# Minibinder variants against a Fusarium ASCH domain-containing protein

The binder covered a surface made mostly of loops on its target, an ASCH domain-containing protein from Fusarium. A glycine-rich stretch offered exposed backbone and a methionine side chain, with several charged residues around it.

Target sequence: MAPSSNSAPARSSTDVLLAIKQQHLANIISREKNHEYRKYRLKDGVSRLWLYETGDGGGSSSITHIAIIPPNTRHEPGSVPTEPPGIGNEDFNAGRKESKYGYPILELYELMNPVTLDEMKTRWGMGGAPMGRQYVRSDLWEDRWGEREEERAEKVNKVF

Starting design, an 84-residue minibinder with four helices: QNPLDGDDEQLRLLRQQIQELGEQAANPREMRNYRRNVSEEEILLMANEFEAMDTSELSEEDQRALRRAIRALRAALREIRAAR

Folding the sequences together gives this model.
């Protein structure tokens, strides 16, 4: 497309950015929380959650972690396994949460260079804490994750 | 093949996001939860991003959903400022 230089940046269909509170992210890091629960269904093929830690309560106001989820598992209430136990799993299965979908967290990576709010604005054209889900820009994806595994070793640390 | 190369796929992803924003914006409990979890600066920057968005390829329905989200963010800012 010419002139394509004015087009909005391409987005990855496999990676979404989500806001998360500091304490919920801490629970994922400790593995006490092993599922992420949301009201919306992530499209099949989405396999990475980029986690923006919100600033309220002392959080970093930065994208700090990437969680790996199955590309096709979208648990509904009643279908989260009872083992291993995890924060929110029983409430979700019992229908006590407003969330309609649960996503198992398979792996967690920490960004060696978190993406601060300032960098989001000045480099990536992003305004602030995501409201809902946002598909991750392909250029940010290449910068902080990368296609090849050896590139990732220089960009992220595997937490689990 | 890059799944995001087509103009139709990029527009579909954008429309999906906008409709979900509109639904969240219409829900006072969800907006209160968002406001409690993010700072005033974070909310202001998000409102500015949505206001600057190119809407030329969006339907009237999608544009209304986006405007609803912008109004909800601006209302949240007013509430935070009034509570100081």

Every structure, gain, loss and neutral result described here was estimated by computation rather than measured. Each candidate was built on and compared with the reference, the best design up to that point.

## Q to E at position 16

Binder Q16, in helix 1, formed a hydrogen bond with target Y135. Glutamate gave a predicted gain, and this candidate became the reference. E16 kept the bond, rested against Y135 and added a salt bridge to target R133, while binder L13 reached target R11. A negative charge on a similarly sized side chain probably suited this basic patch.

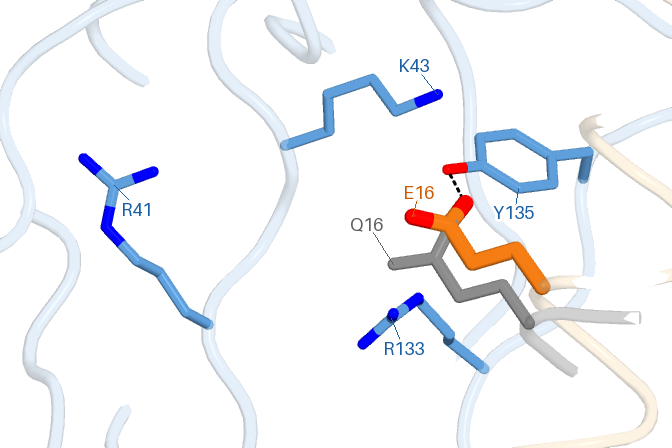
Q to E at position 16, with the old side chain gray, the new one orange, and target R41, K43, R133 and Y135 blue. The close-ups each come from a single predicted structure, whose polar contacts are dashed; a bond that most other predictions lack is treated as absent in the text.

## R to K at position 29

In helix 2, binder R29 lay against target E98 and formed a salt bridge with it. Lysine was predicted to be about neutral, so the reference stood. K29 made the same contacts, suggesting that either positive side chain served.

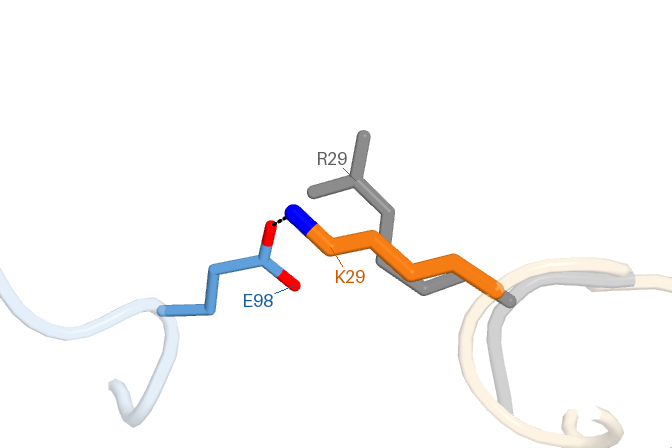
R to K at position 29, beside target E98.

## Y to I at position 34

Binder Y34, in helix 2, touched target M131 and hydrogen-bonded to the backbone of target A129. Isoleucine brought a large predicted loss and was dropped. The binder could not be placed reliably, leaving no new contacts to interpret. The shorter, branched side chain presumably replaced neither the ring's packing nor the hydroxyl's bond.

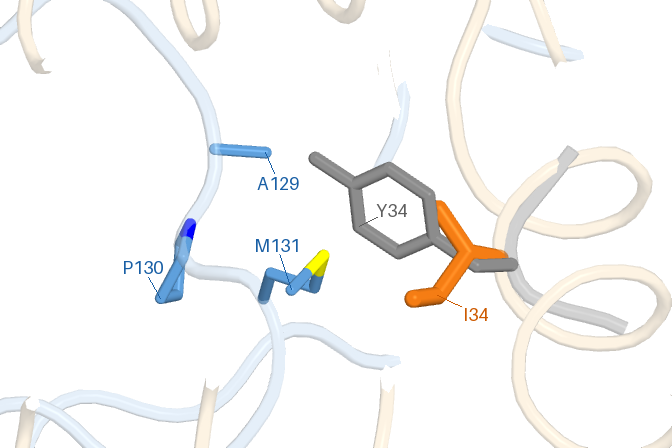
Y to I at position 34, with target A129, P130 and M131.

## Q to M at position 17

Binder Q17, in helix 1, met target Q134 and Y135 and hydrogen-bonded to the latter's backbone. A predicted gain followed, and methionine entered the reference. M17 gave up the bond but kept both neighbours and also reached target R11. Broader packing by a flexible, nonpolar chain seemed to outweigh the lost polar contact.

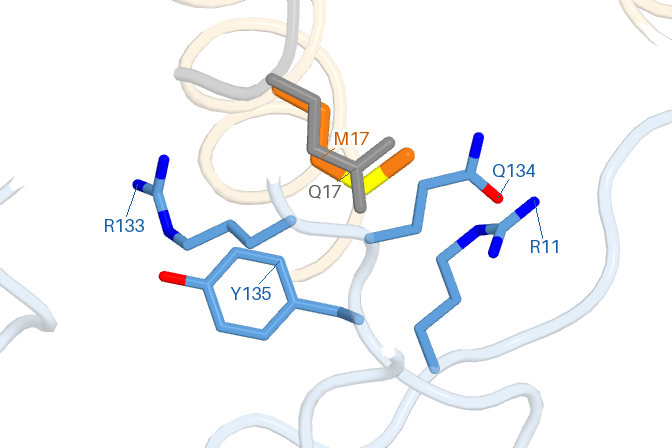
Q to M at position 17, among target R11, R133, Q134 and Y135.

## L to H at position 45

From helix 3, binder L45 nestled against target L117, K121 and G127. The histidine candidate showed a predicted loss and was set aside. H45 touched the same residues, so the contacts did not explain the result. A polar ring may have fitted beside target L117 less well than leucine.

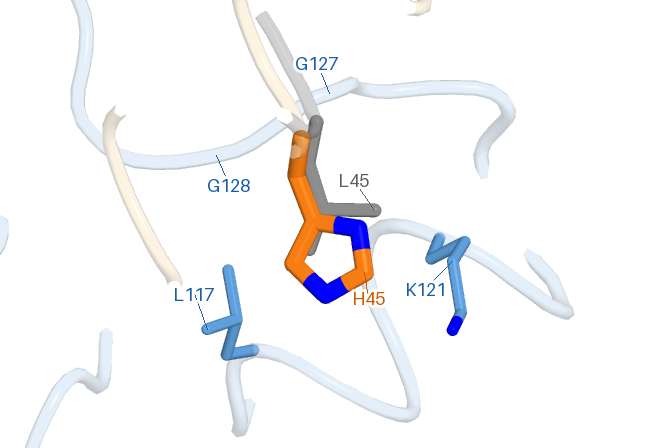
L to H at position 45, with target L117, K121, G127 and G128.

## E to A at position 16

In the current reference, binder E16 formed a salt bridge with target K43 and a hydrogen bond with target Y135. Trimming it to alanine caused a predicted loss, and glutamate stayed. A16 had no lasting contact with the target, and binder M17 parted from target R11. The missing charge and reach were the likely causes.

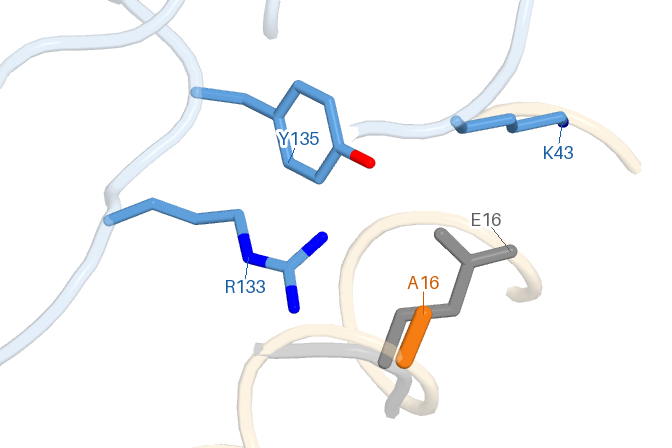
E to A at position 16, near target K43, R133 and Y135.

## L to F at position 13

Binder L13, in helix 1, sat against target R11, S13 and Y135. Phenylalanine was rejected after a predicted loss. F13 kept S13 and Y135 but not R11, and binder M17 lost both R11 and Y135. The bulkier ring probably disturbed this shared packing, at a cost that a new backbone hydrogen bond between binder M46 and target G127 did not offset.

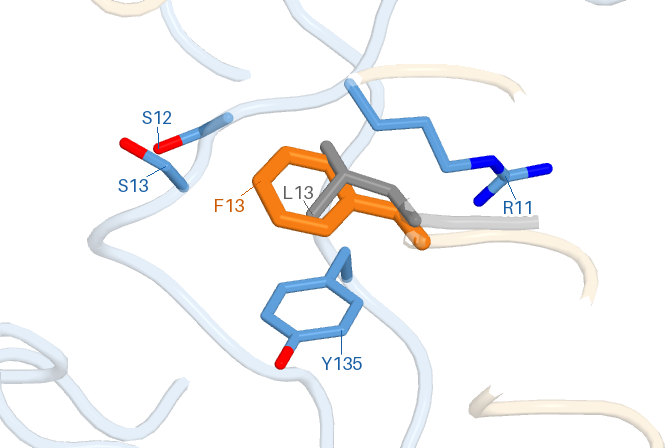
L to F at position 13, with target R11, S12, S13 and Y135.

## L to I at position 13 and R to G at position 35

Binder L13 contacted target R11, S13 and Y135, whereas R35, in helix 2, had no consistent target partner. Together the mutations produced a large predicted loss, and neither was kept. No dependable bound arrangement emerged. Branching near the backbone might have spoiled the fit at 13, or glycine might have loosened helix 2, but the effects could not be separated.

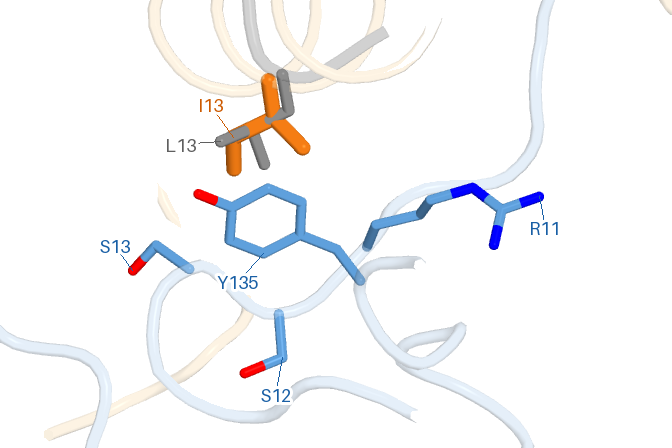
L to I at position 13, with target R11, S12, S13 and Y135.

## E to K at position 16

This mutation reversed the charge of binder E16, the partner of target K43 and Y135. The predicted loss was large, and the reference held. K16 only grazed Y135, and binder E20 lost contact with target Y40. Repulsion from target K43 and R133 would explain why lysine fared worse than alanine, and attraction why glutamate had beaten glutamine.

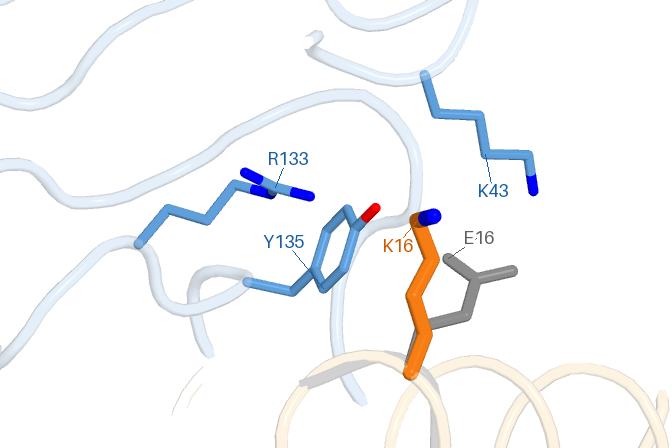
E to K at position 16, near target K43, R133 and Y135.

## N to Y at position 37

Binder N37, at the end of helix 2, touched and hydrogen-bonded to target K21, while its backbone bonded to target T54. Tyrosine left the prediction essentially unchanged and was not adopted. Y37 leaned on both residues without those bonds, and contact with target G128 passed from binder M46 to E42. Added packing may have balanced the lost bonds.

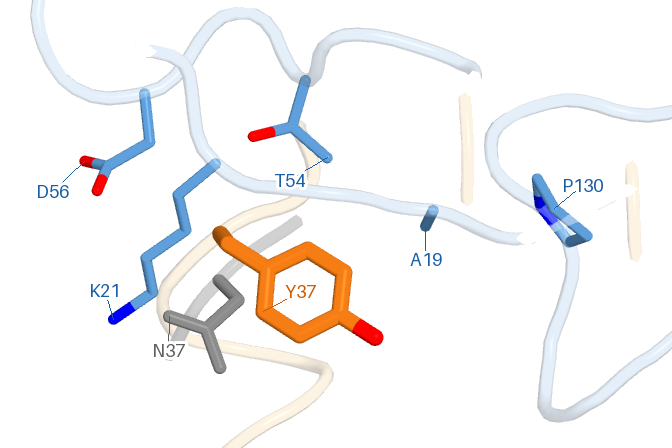
N to Y at position 37, with target K21, T54 and D56.

## S to T at position 39

Binder S39, in the loop between helices 2 and 3, made no persistent target contact. Threonine yielded a predicted gain and was carried forward. T39 settled against target G55, although binder E30 lost its packing against target K39. The extra methyl group plausibly filled space beside the glycine.

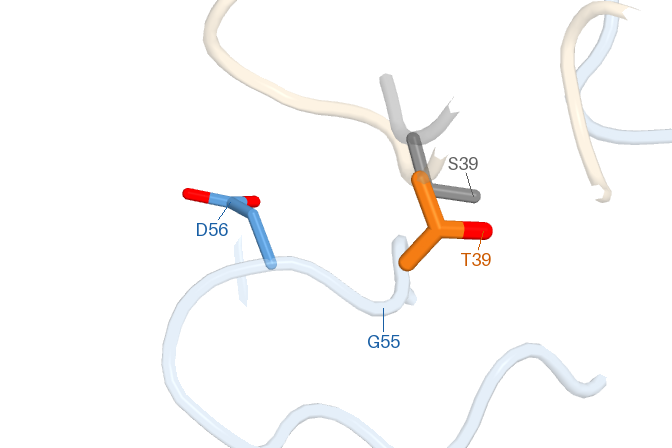
S to T at position 39, beside target G55 and D56.

## Q to M at position 10 and M to Y at position 17

In helix 1, binder Q10 touched target A10 and hydrogen-bonded to the backbone of target R11, while M17 spanned target R11, Q134 and Y135. The candidate suffered a large predicted loss and was discarded. M10 lay against R11 without the bond, and Y17 met target R133 and Q134, hydrogen-bonding to the latter. Binder L13 lost target R11 and S13, and E16 lost its bond to Y135. Either mutation, or both, could have unsettled the helix's fit.

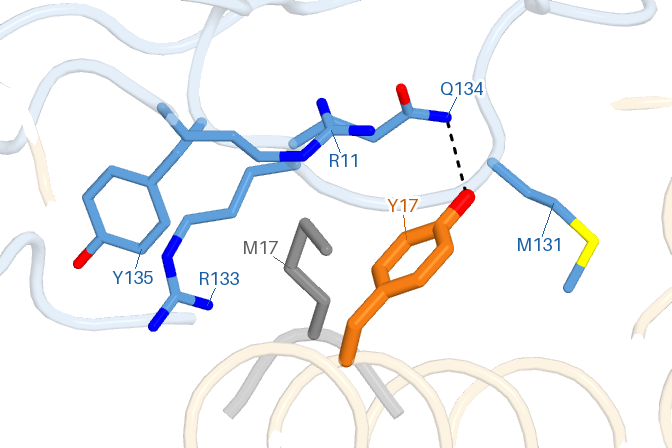
M to Y at position 17, among target R11, R133, Q134 and Y135.

## R to K at position 29, with T39 present

Binder R29 still formed its salt bridge with target E98. Lysine again made little predicted difference, and arginine remained. K29 touched E98 and preserved the bridge, consistent with charge mattering more than shape here.

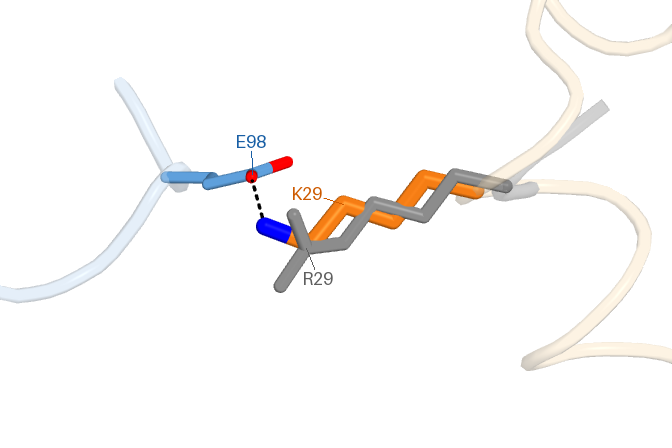
R to K at position 29, facing target E98.

## L to M at position 21 and F to Y at position 50

Binder L21, in helix 1, rested on target M131, while F50, in helix 3, only brushed target M131 and Q134. The pair delivered a predicted gain, and both joined the reference. M21 had little contact with M131, but Y50 pressed against it and hydrogen-bonded to its backbone. Nearby, binder E49 gained a bond to target Q134 while losing packing against target G127, and binder M46 replaced V38 against target A129. The new hydroxyl offered a plausible explanation, though neither mutation was tested alone.

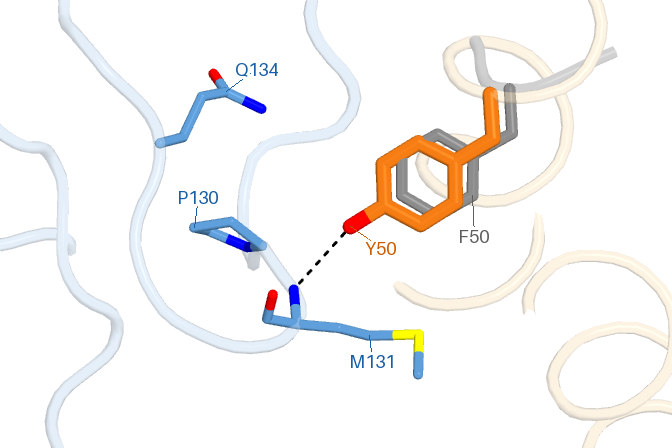
F to Y at position 50, with target P130, M131 and Q134.

## E to S at position 20

Binder E20, in helix 1, contacted target Y40 and G132 and formed a salt bridge with target R133. With serine, neither a clear gain nor a clear loss was predicted, so E20 stayed. S20 touched R133 and hydrogen-bonded to its backbone, while binder E16 also lost its bridge to R133. The new bond and added contacts elsewhere, including binder M21 against target M131, may have compensated.

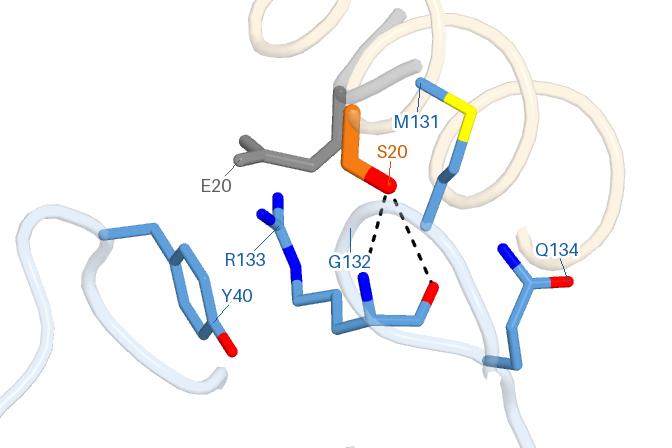
E to S at position 20, near target Y40, G132 and R133.

## N to Q at position 37

Binder N37 lay against target K21, with its backbone bonded to target T54. The glutamine candidate was predicted to be roughly level with the reference and did not replace it. Q37 kept both interactions, adding packing against T54 and a backbone hydrogen bond with target D56. As with tyrosine, the side chain's identity appeared to matter little.

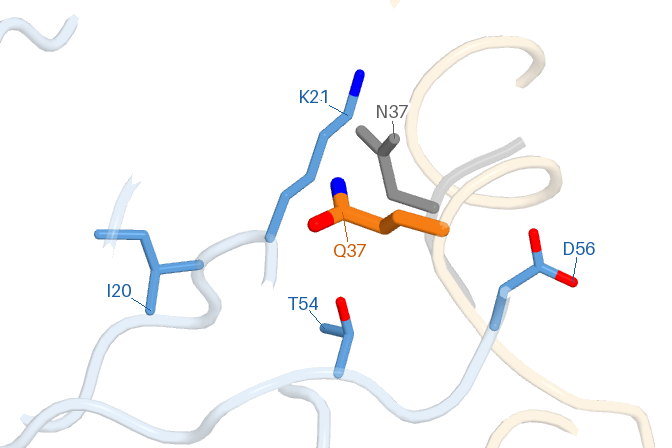
N to Q at position 37, with target I20, K21, T54 and D56.

## Q to Y at position 24 and L to H at position 45

Binder Q24, in helix 1, touched target M131 and hydrogen-bonded to the backbone of target G132, while L45 contacted target L117, K121 and G127. The result was a predicted loss, and neither mutation was retained. Y24 touched M131 and G132 without the bond, H45 kept leucine's neighbours, and binder A69 left M131. Histidine alone had already given a predicted loss, so it may have accounted for this one, leaving tyrosine's effect uncertain.

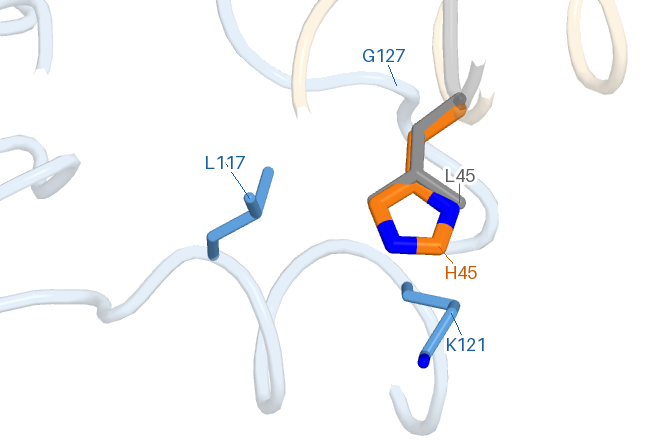
L to H at position 45, beside target L117, K121 and G127.

## E to L at position 49

Binder E49, in helix 3, lay against target M126 and hydrogen-bonded to target Q134 and the backbone of target G127. Leucine led to a predicted loss and was not kept. L49 touched target G125 and M126 but could form neither bond. This exposed loop apparently favored a polar partner, even though binder M21 and V38 gained packing elsewhere.

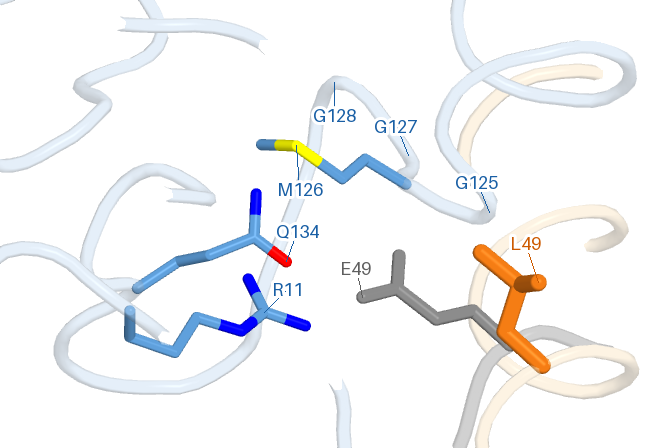
E to L at position 49, with target G125, M126, G127 and Q134.

## The final design and what the predictions favored

The best design combined Q to E at position 16, Q to M at position 17, L to M at position 21, S to T at position 39 and F to Y at position 50. It showed a large predicted gain over the start, with a confidently modelled interface.

Final sequence: QNPLDGDDEQLRLLREMIQEMGEQAANPREMRNYRRNVTEEEILLMANEYEAMDTSELSEEDQRALRRAIRALRAALREIRAAR

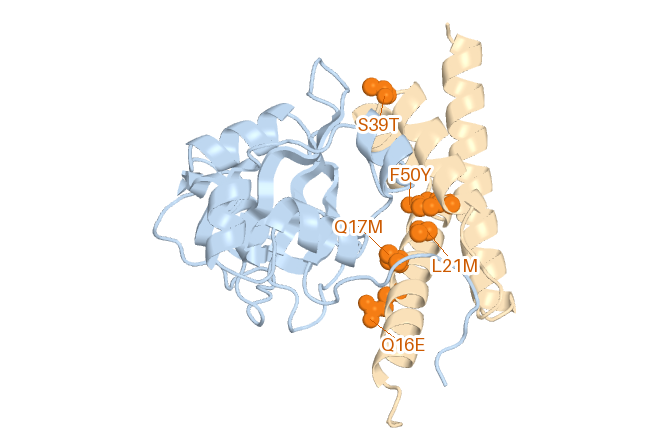
The final complex, with the target pale blue, the binder pale orange and the side chains that differ from the start as orange spheres.

On binder helix 1, the predictions favored glutamate at 16, facing target K43 and R133, with leucine at 13 and methionine at 17 fitted against target R11 and Y135. Along the target loop around M131, they favored side chains able to hydrogen-bond to exposed backbone: binder Y34, E49 and probably Y50, which was tested only with M21. Leucine was preferred at binder position 45 and threonine at 39.

Binder positions 20 and 37 tolerated the alternatives tried, and 29 accepted either arginine or lysine. The predictions argued most strongly against a positive charge at 16 and isoleucine at 34. They also disfavored alanine at 16, a bulky ring at 13, histidine at 45 and a nonpolar leucine at 49.